The surface this nanobody covers is a short helix, the loop that follows it, and the start of the next helix, a mixture of polar, charged and hydrophobic side chains. It belongs to a Mycobacterium protein containing an antitoxin Xre/MbcA/ParS-like toxin-binding domain.

Target: MGAAASQGGRVNLLGPGKQQIFDLAKQKMGDQVYQWLVTPQPQWEGMHNATPHGLLESGCPACLNAVLEQVEGMPDGD

Starting nanobody: QVQLQESGGGLVQAGGSLRLSCAASGQTSSIDVTGWFRQAPGKEREFVALIHFAEDVIYYADSVQGRFTISRDNAETTVYLQMNSLKPEDTAVYYCAARPRSHNRFSNDWPYWGQGTQVTVSS

A model of the two together, with the target as the first chain:
């Protein structure tokens, strides 16, 4: 990802890859994205430690889409 | 309540190394993430690194990747930032920050901050 994260940016026919999702989140949250990555989310309980980090690193396209949906729902420019 | 105290800053020549420490006191068992930030004069504070204790997840800003290493002691009360291959661009006041356990959705705040330690890298 934008920091020490491993590469995973293969072409995603259903949407952007994890780096693109991270970039969008950073645009919306600034440096708070790093805390968000490690903050459990109730709607993901039972999935990859329920964190954006866990879902983005899972190799699971549905998990990436779930994170993308949350990021797209965030207020712009915060 | 958690209190954080940075130490280890100083003056160093480019290419040199420093190790910063962030000692936590108070209700330290409530902390699950510690991070390092820095602020150069006239610039916005920027993220440097974080460590999530329970998951052993570590993130670095791109500008420090491969040069800086975040770690913690066995008692989990002190977090370190080993800074190698220092550049003049690394000159800043370095702050540690901590987040308590059990943050909910949309809670991205860092509620606990240290006072900062100056790092100056001369060319």
């Amino acid at each position: 990802m934008g920091a020490a994260a491993s590469q995973g940016g293969r072409v995603n026919l259903l949407g952007p890859g994890k780096q693109q999702i991270f970039d969008l989140a950073k645009q919306k949250m600034g440096d708070q994205v790093y805390q968000w990555l490690v903050t459990p989310q109730p709607q993901w309980e039972g999935m990859h430690n329920a964190t954006p980090h866990g879902l983005l690193e899972s190799g699971c396209p549905a998990c990436l889409n779930a994170v993308l949906e949350q990021v797209e729902g965030m207020p712009d420019g915060d | 309540q958690v209190q954080l105290q940075e130490s280890g800053g100083g003056l160093v020549q480019a290419g040199g190394s420093l190790r910063l420490s962030c000692a936590a006191s108070g209700q330290t068992s409530s902390i699950d993430v510690t991070g390092w930030f820095r602020q150069a004069p006239g610039k916005e504070r920027e993220f440097v690194a974080l460590i999530h204790f329970a998951e052993d997840v570590i993130y670095y800003a791109d500008s420090v990747q491969g040069r800086f290493t975040i770690s913690r002691d066995n008692a989990e009360t002190t977090v370190y930032l080993q800074m190698n291959s220092l550049k003049p661009e690394d000159t800043a006041v370095y702050y540690c920050a901590a987040r308590p356990r059990s943050h909910n959705r949309f809670s991205n705040d860092w509620p606990y901050w240290g006072q900062g330690t100056q790092v100056t890298v001369s060319s």

All structures and binding outcomes here are computed, not measured. Numbering runs sequentially along each chain, without an antibody scheme. The starting design has no dependable predicted placement on the target.

## Step 1: position 59

The variant with leucine in place of Tyr59, in the binder's CDR2, is predicted to bind about as well as the start. Neither settles into a reliable pose, so the value of the aromatic ring cannot be judged. Tyrosine stays.

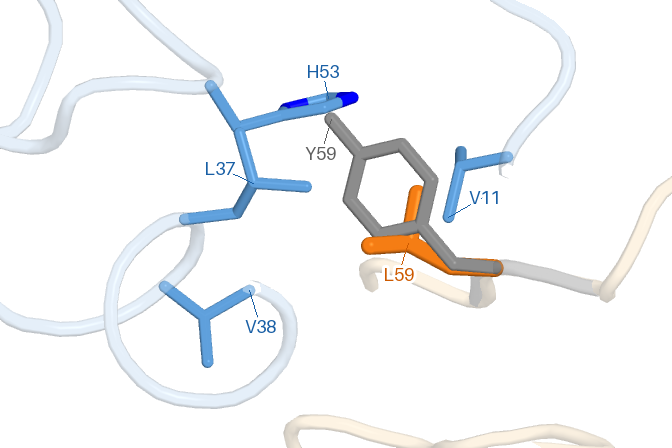
Leucine (new, orange) in place of Tyr59 (old, gray), with target Leu37, Val38 and His53 (blue). Throughout, dashed lines are the polar contacts of just the one model drawn; the discussion ignores those that don't recur across predictions.

## Step 2: positions 50 and 105

Should the binder carry isoleucine in place of Leu50 (CDR2) and methionine in place of Arg105 (CDR3), its predicted affinity falls. One replacement moves a branch and the other removes a charge, but without a trustworthy pose, contacts cannot explain the loss. Both are dropped.

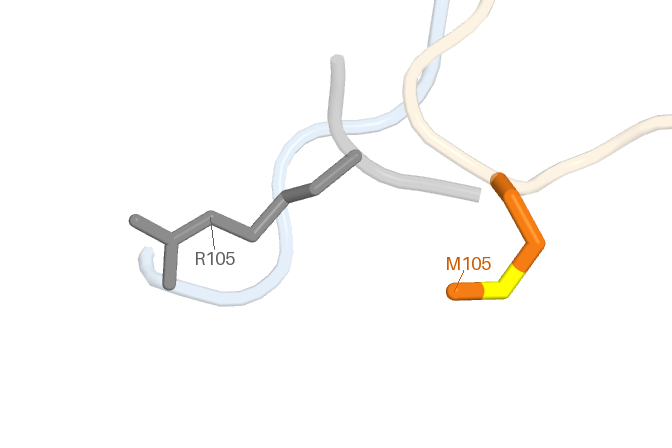
Methionine in place of Arg105, with no target residue close enough to draw.

## Step 3: positions 55 and 110

Tryptophan in place of Glu55 (CDR2), with serine in place of Trp110 (CDR3), weakens predicted binding. One loop gains a large ring while the other loses one. The placement remains uncertain, neither change can be singled out, and the starting design stands.

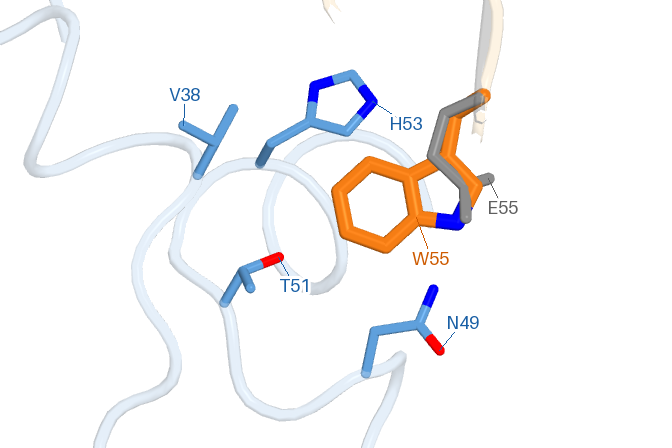
Tryptophan in place of Glu55, with target Val38, Asn49, Thr51 and His53.

## Step 4: position 106

Tyrosine in place of Phe106 in CDR3 is expected to raise affinity, and a credible pose now appears. The ring lies against the target's loop at Pro40, Gln41, Pro42 and Glu45, and the residue hydrogen-bonds to Glu45. Prolines make good partners for aromatic rings, and the added hydroxyl probably fixes this one in position. This becomes the best design so far.

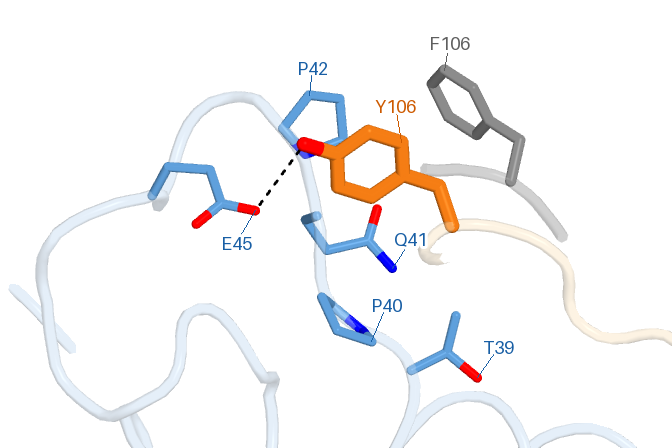
Tyrosine in place of Phe106, with target Pro40, Gln41, Pro42 and Glu45.

## Step 5: positions 32 and 99

For tyrosine in place of Asp32 (CDR1) and leucine in place of Arg99 (CDR3), the prediction is much weaker binding than the best design so far. Asp32 has no steady target contact, but Arg99 hydrogen-bonds to the target's Val38 backbone and Thr39, which a leucine side chain cannot do. The pose becomes unreliable, though this step cannot divide the blame. Neither is kept.

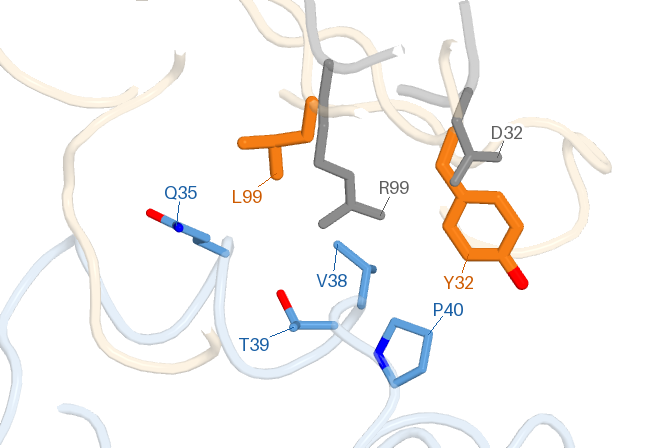
Leucine in place of Arg99 and tyrosine in place of Asp32, with target Gln35, Val38, Thr39 and Pro40.

## Step 6: positions 33 and 110

The variant with methionine in place of Val33 (CDR1) and histidine in place of Trp110 is a far weaker binder in the model. Val33 only grazes target Val38, while Trp110 rests on Gln35. A longer chain may crowd the first site, or a smaller ring may cover the second poorly. No clear pose survives, and both are discarded.

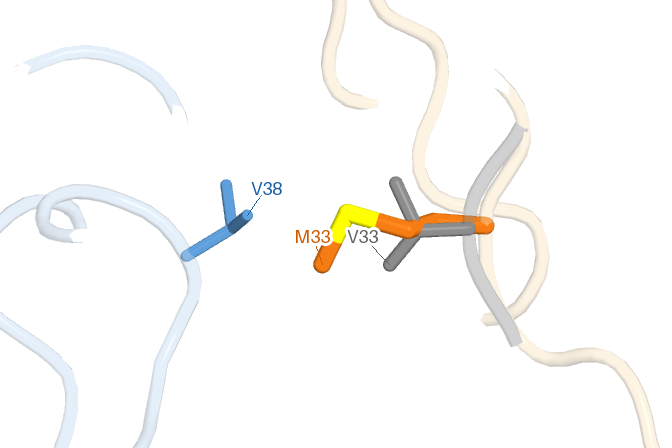
Methionine in place of Val33, with target Val38.

## Step 7: positions 99 and 106

With leucine in place of Arg99 and arginine in place of Tyr106, predicted affinity drops sharply. The pair removes both the hydrogen-bonding arginine and the ring against the target's prolines. A new arginine could in principle pair with target Glu45, but the model finds no convincing placement. The original residues stay.

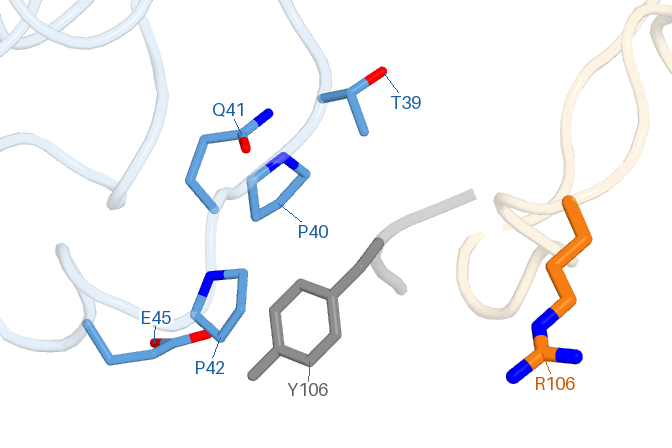
Arginine in place of Tyr106, with target Pro40, Gln41, Pro42 and Glu45.

## Step 8: position 52

Valine in place of His52 in CDR2 improves predicted binding. Histidine makes only glancing contact with target Val38, whereas valine packs against it. A compact nonpolar side chain likely suits this hydrophobic spot better than a polar ring. Val52 joins Tyr106 in the best design so far.

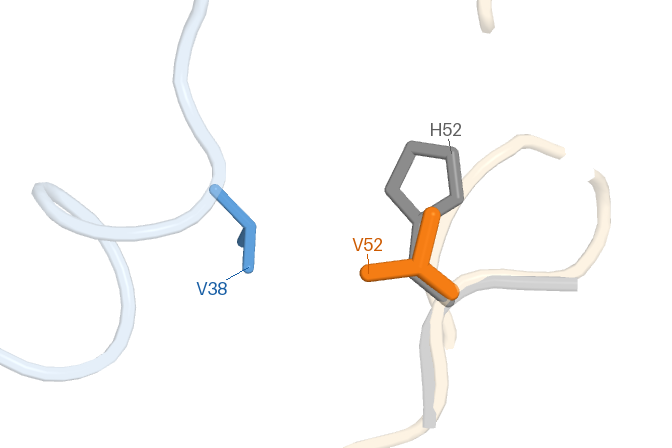
Valine in place of His52, with target Val38.

## Step 9: positions 99 and 106

Tyrosine in place of Arg99, together with phenylalanine in place of Tyr106, is expected to lower affinity greatly. The binder gives up the arginine that bonds to target Val38 and Thr39, and the hydroxyl available to Glu45. Either loss could account for the uncertain pose that results. Neither replacement carries forward.

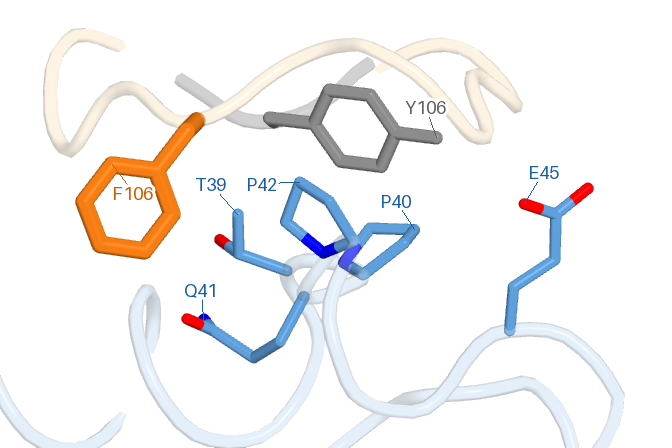
Phenylalanine in place of Tyr106, with target Pro40, Gln41, Pro42 and Glu45.

## Step 10: positions 50 and 107

For phenylalanine in place of Leu50 and asparagine in place of Ser107 (CDR3), the computed result is a steep loss of binding. Leu50 fits against target Tyr34 and Val38, and Ser107 brushes Thr39. Both newcomers are larger, so crowding is plausible, though no dependable pose remains to show it. Both are set aside.

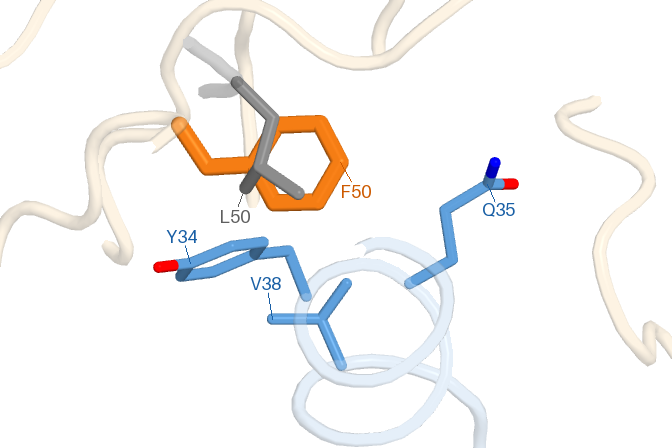
Phenylalanine in place of Leu50, with target Tyr34, Gln35 and Val38.

## Step 11: position 99

The variant with only leucine in place of Arg99 is a weaker predicted binder than the best design so far. Leucine leans on target Gln35 but loses the hydrogen bonds to Val38 and Thr39, and the binder shifts. Its His103 gains contact with target Pro40 and Pro42, while its Arg105 loses Pro40 and a salt bridge to Glu45. Arg99 therefore seems to hold its neighbors in register, and it stays.

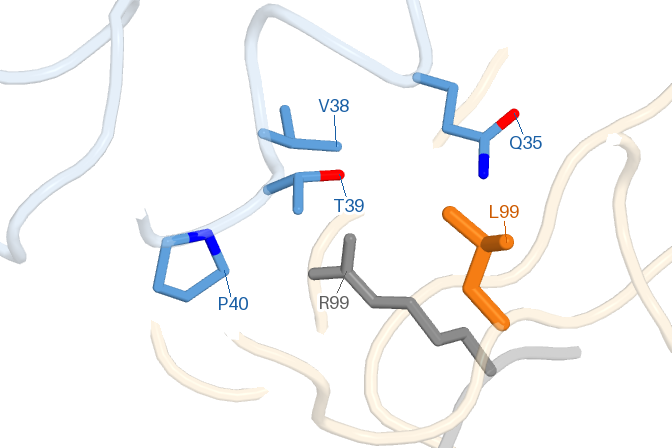
Leucine in place of Arg99, with target Gln35, Val38, Thr39 and Pro40.

## Step 12: positions 55 and 108

Given serine in place of Glu55 and arginine in place of Asn108 (CDR3), the binder's modelled affinity rises. Serine gives up glutamate's packing and hydrogen bond with target Asn49. Arginine loses asparagine's hydrogen bonds to Gln35 and Thr39, but packs against both and also reaches Trp36. Broader packing may outweigh the lost bonds, and a more positive binder may suit a site flanked by target Asp31 and Glu45. Neither replacement can be credited alone, and both enter the best design so far.

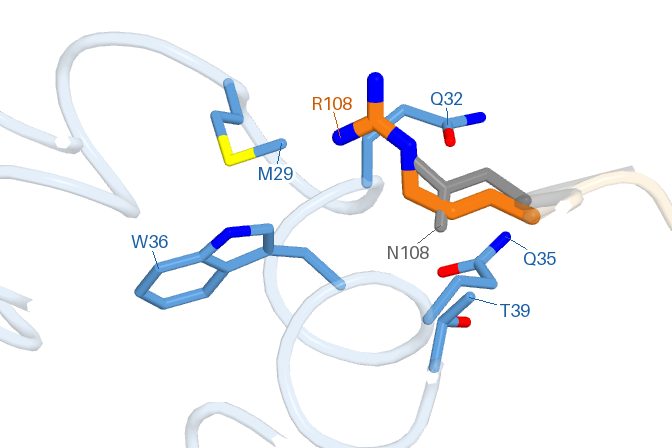
Arginine in place of Asn108, with target Gln35, Trp36 and Thr39.

## Step 13: position 104

Arginine in place of Asn104 in CDR3 weakens computed binding. Neither residue touches the target consistently, so contacts do not explain the result. Extra positive charge is evidently not enough by itself, and asparagine stays.

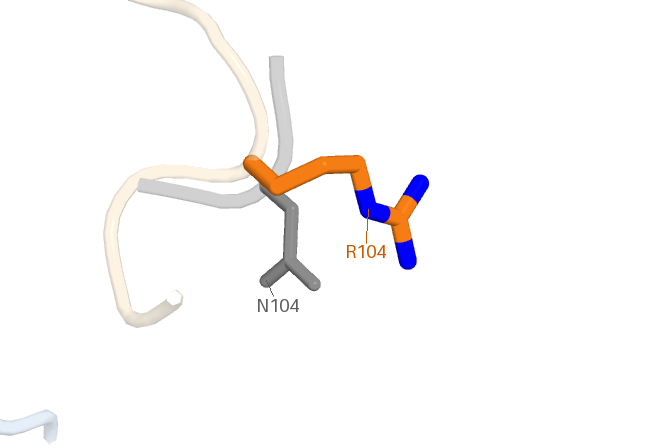
Arginine in place of Asn104, with no target residue close enough to draw.

## Step 14: position 32

Tyrosine in place of Asp32, this time alone, is expected to cut affinity severely. The reliable pose disappears even though Asp32 has no steady target contact. The aspartate may support the binder's loop shapes, or the bulky ring may get in the way; the contacts cannot say. Asp32 is retained.

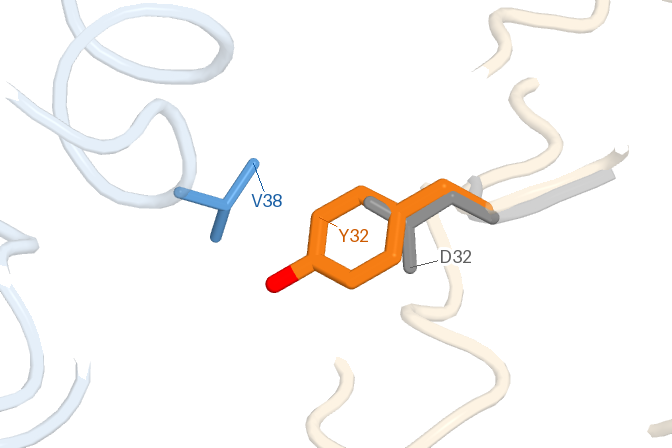
Tyrosine in place of Asp32, with target Val38.

## Step 15: position 108

For aspartate in place of Arg108, the prediction is far weaker binding. The short acidic side chain scarcely reaches target Gln35 and Thr39 and loses Trp36. The binder shifts: Val52 leaves target Val38 for His53, and framework Phe47 loses its hold on Asp31. New contacts from binder Val33 and Ser55 do not compensate. Lost reach and reversed charge may both contribute, and arginine stays.

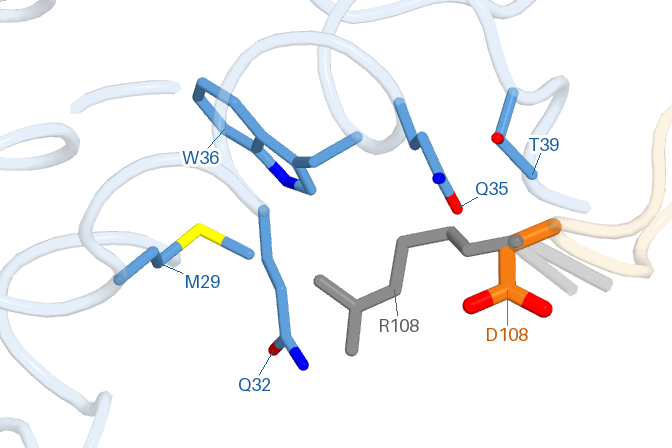
Aspartate in place of Arg108, with target Gln35, Trp36 and Thr39.

## Step 16: position 99

The variant with lysine in place of Arg99 is predicted to bind much more weakly, with no settled pose. Lysine keeps the positive charge but lacks arginine's flat, multi-donor guanidinium group. Hydrogen-bond geometry at target Val38 and Thr39 thus appears to matter beyond charge, which also fits the leucine result. Arg99 remains.

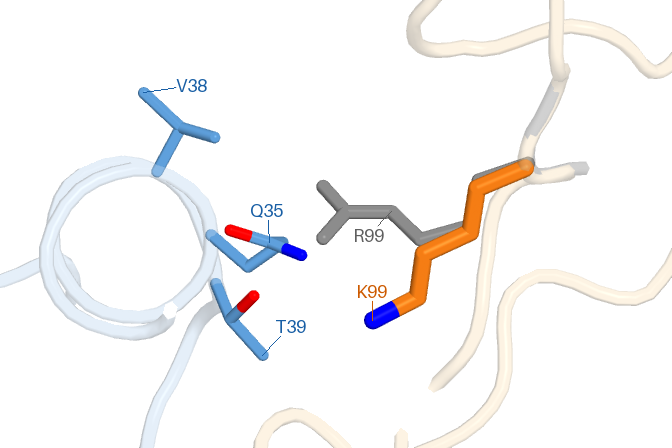
Lysine in place of Arg99, with target Gln35, Val38 and Thr39.

## What the target wants

The best design overall comes from step 12 and carries Val52, Ser55, Tyr106 and Arg108. It is predicted to bind far better than the start, with moderate confidence in the interface.

Final nanobody: QVQLQESGGGLVQAGGSLRLSCAASGQTSSIDVTGWFRQAPGKEREFVALIVFASDVIYYADSVQGRFTISRDNAETTVYLQMNSLKPEDTAVYYCAARPRSHNRYSRDWPYWGQGTQVTVSS

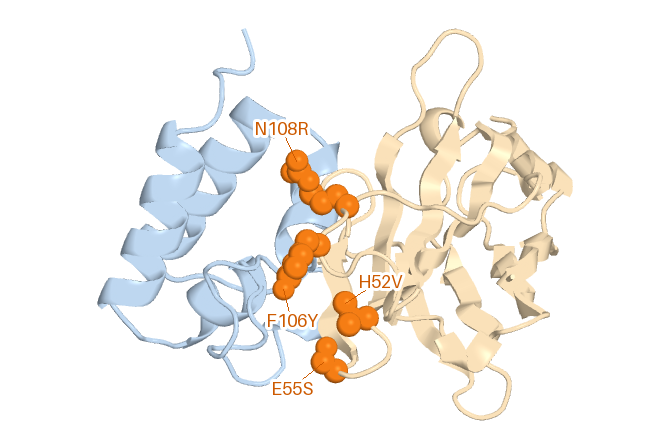
The final complex, with the target pale blue, the binder pale orange and the changed side chains as orange spheres.

Along the target's loop, the predictions favor a tyrosine at binder position 106 that covers the prolines and hydrogen-bonds to Glu45, with Arg105 adding a salt bridge. At the end of the helix, they favor arginine specifically at 99, bonding to the Val38 backbone and Thr39.

On the helix itself, they favor modest aliphatic side chains, Leu50 and Val52, against target Val38, and a long arginine at 108 across Gln35, Trp36 and Thr39. Binder Trp110 also covers Gln35, Phe47 meets Asp31 and Tyr34, and Tyr59 spans Tyr34, Leu37, Val38 and His53, though their individual contributions are not established.

The predictions argue against replacing Arg99, even with lysine, and against aspartate at 108. They also disfavor tyrosine at 32 and arginine at 104, so a position without steady target contact is not necessarily free to change.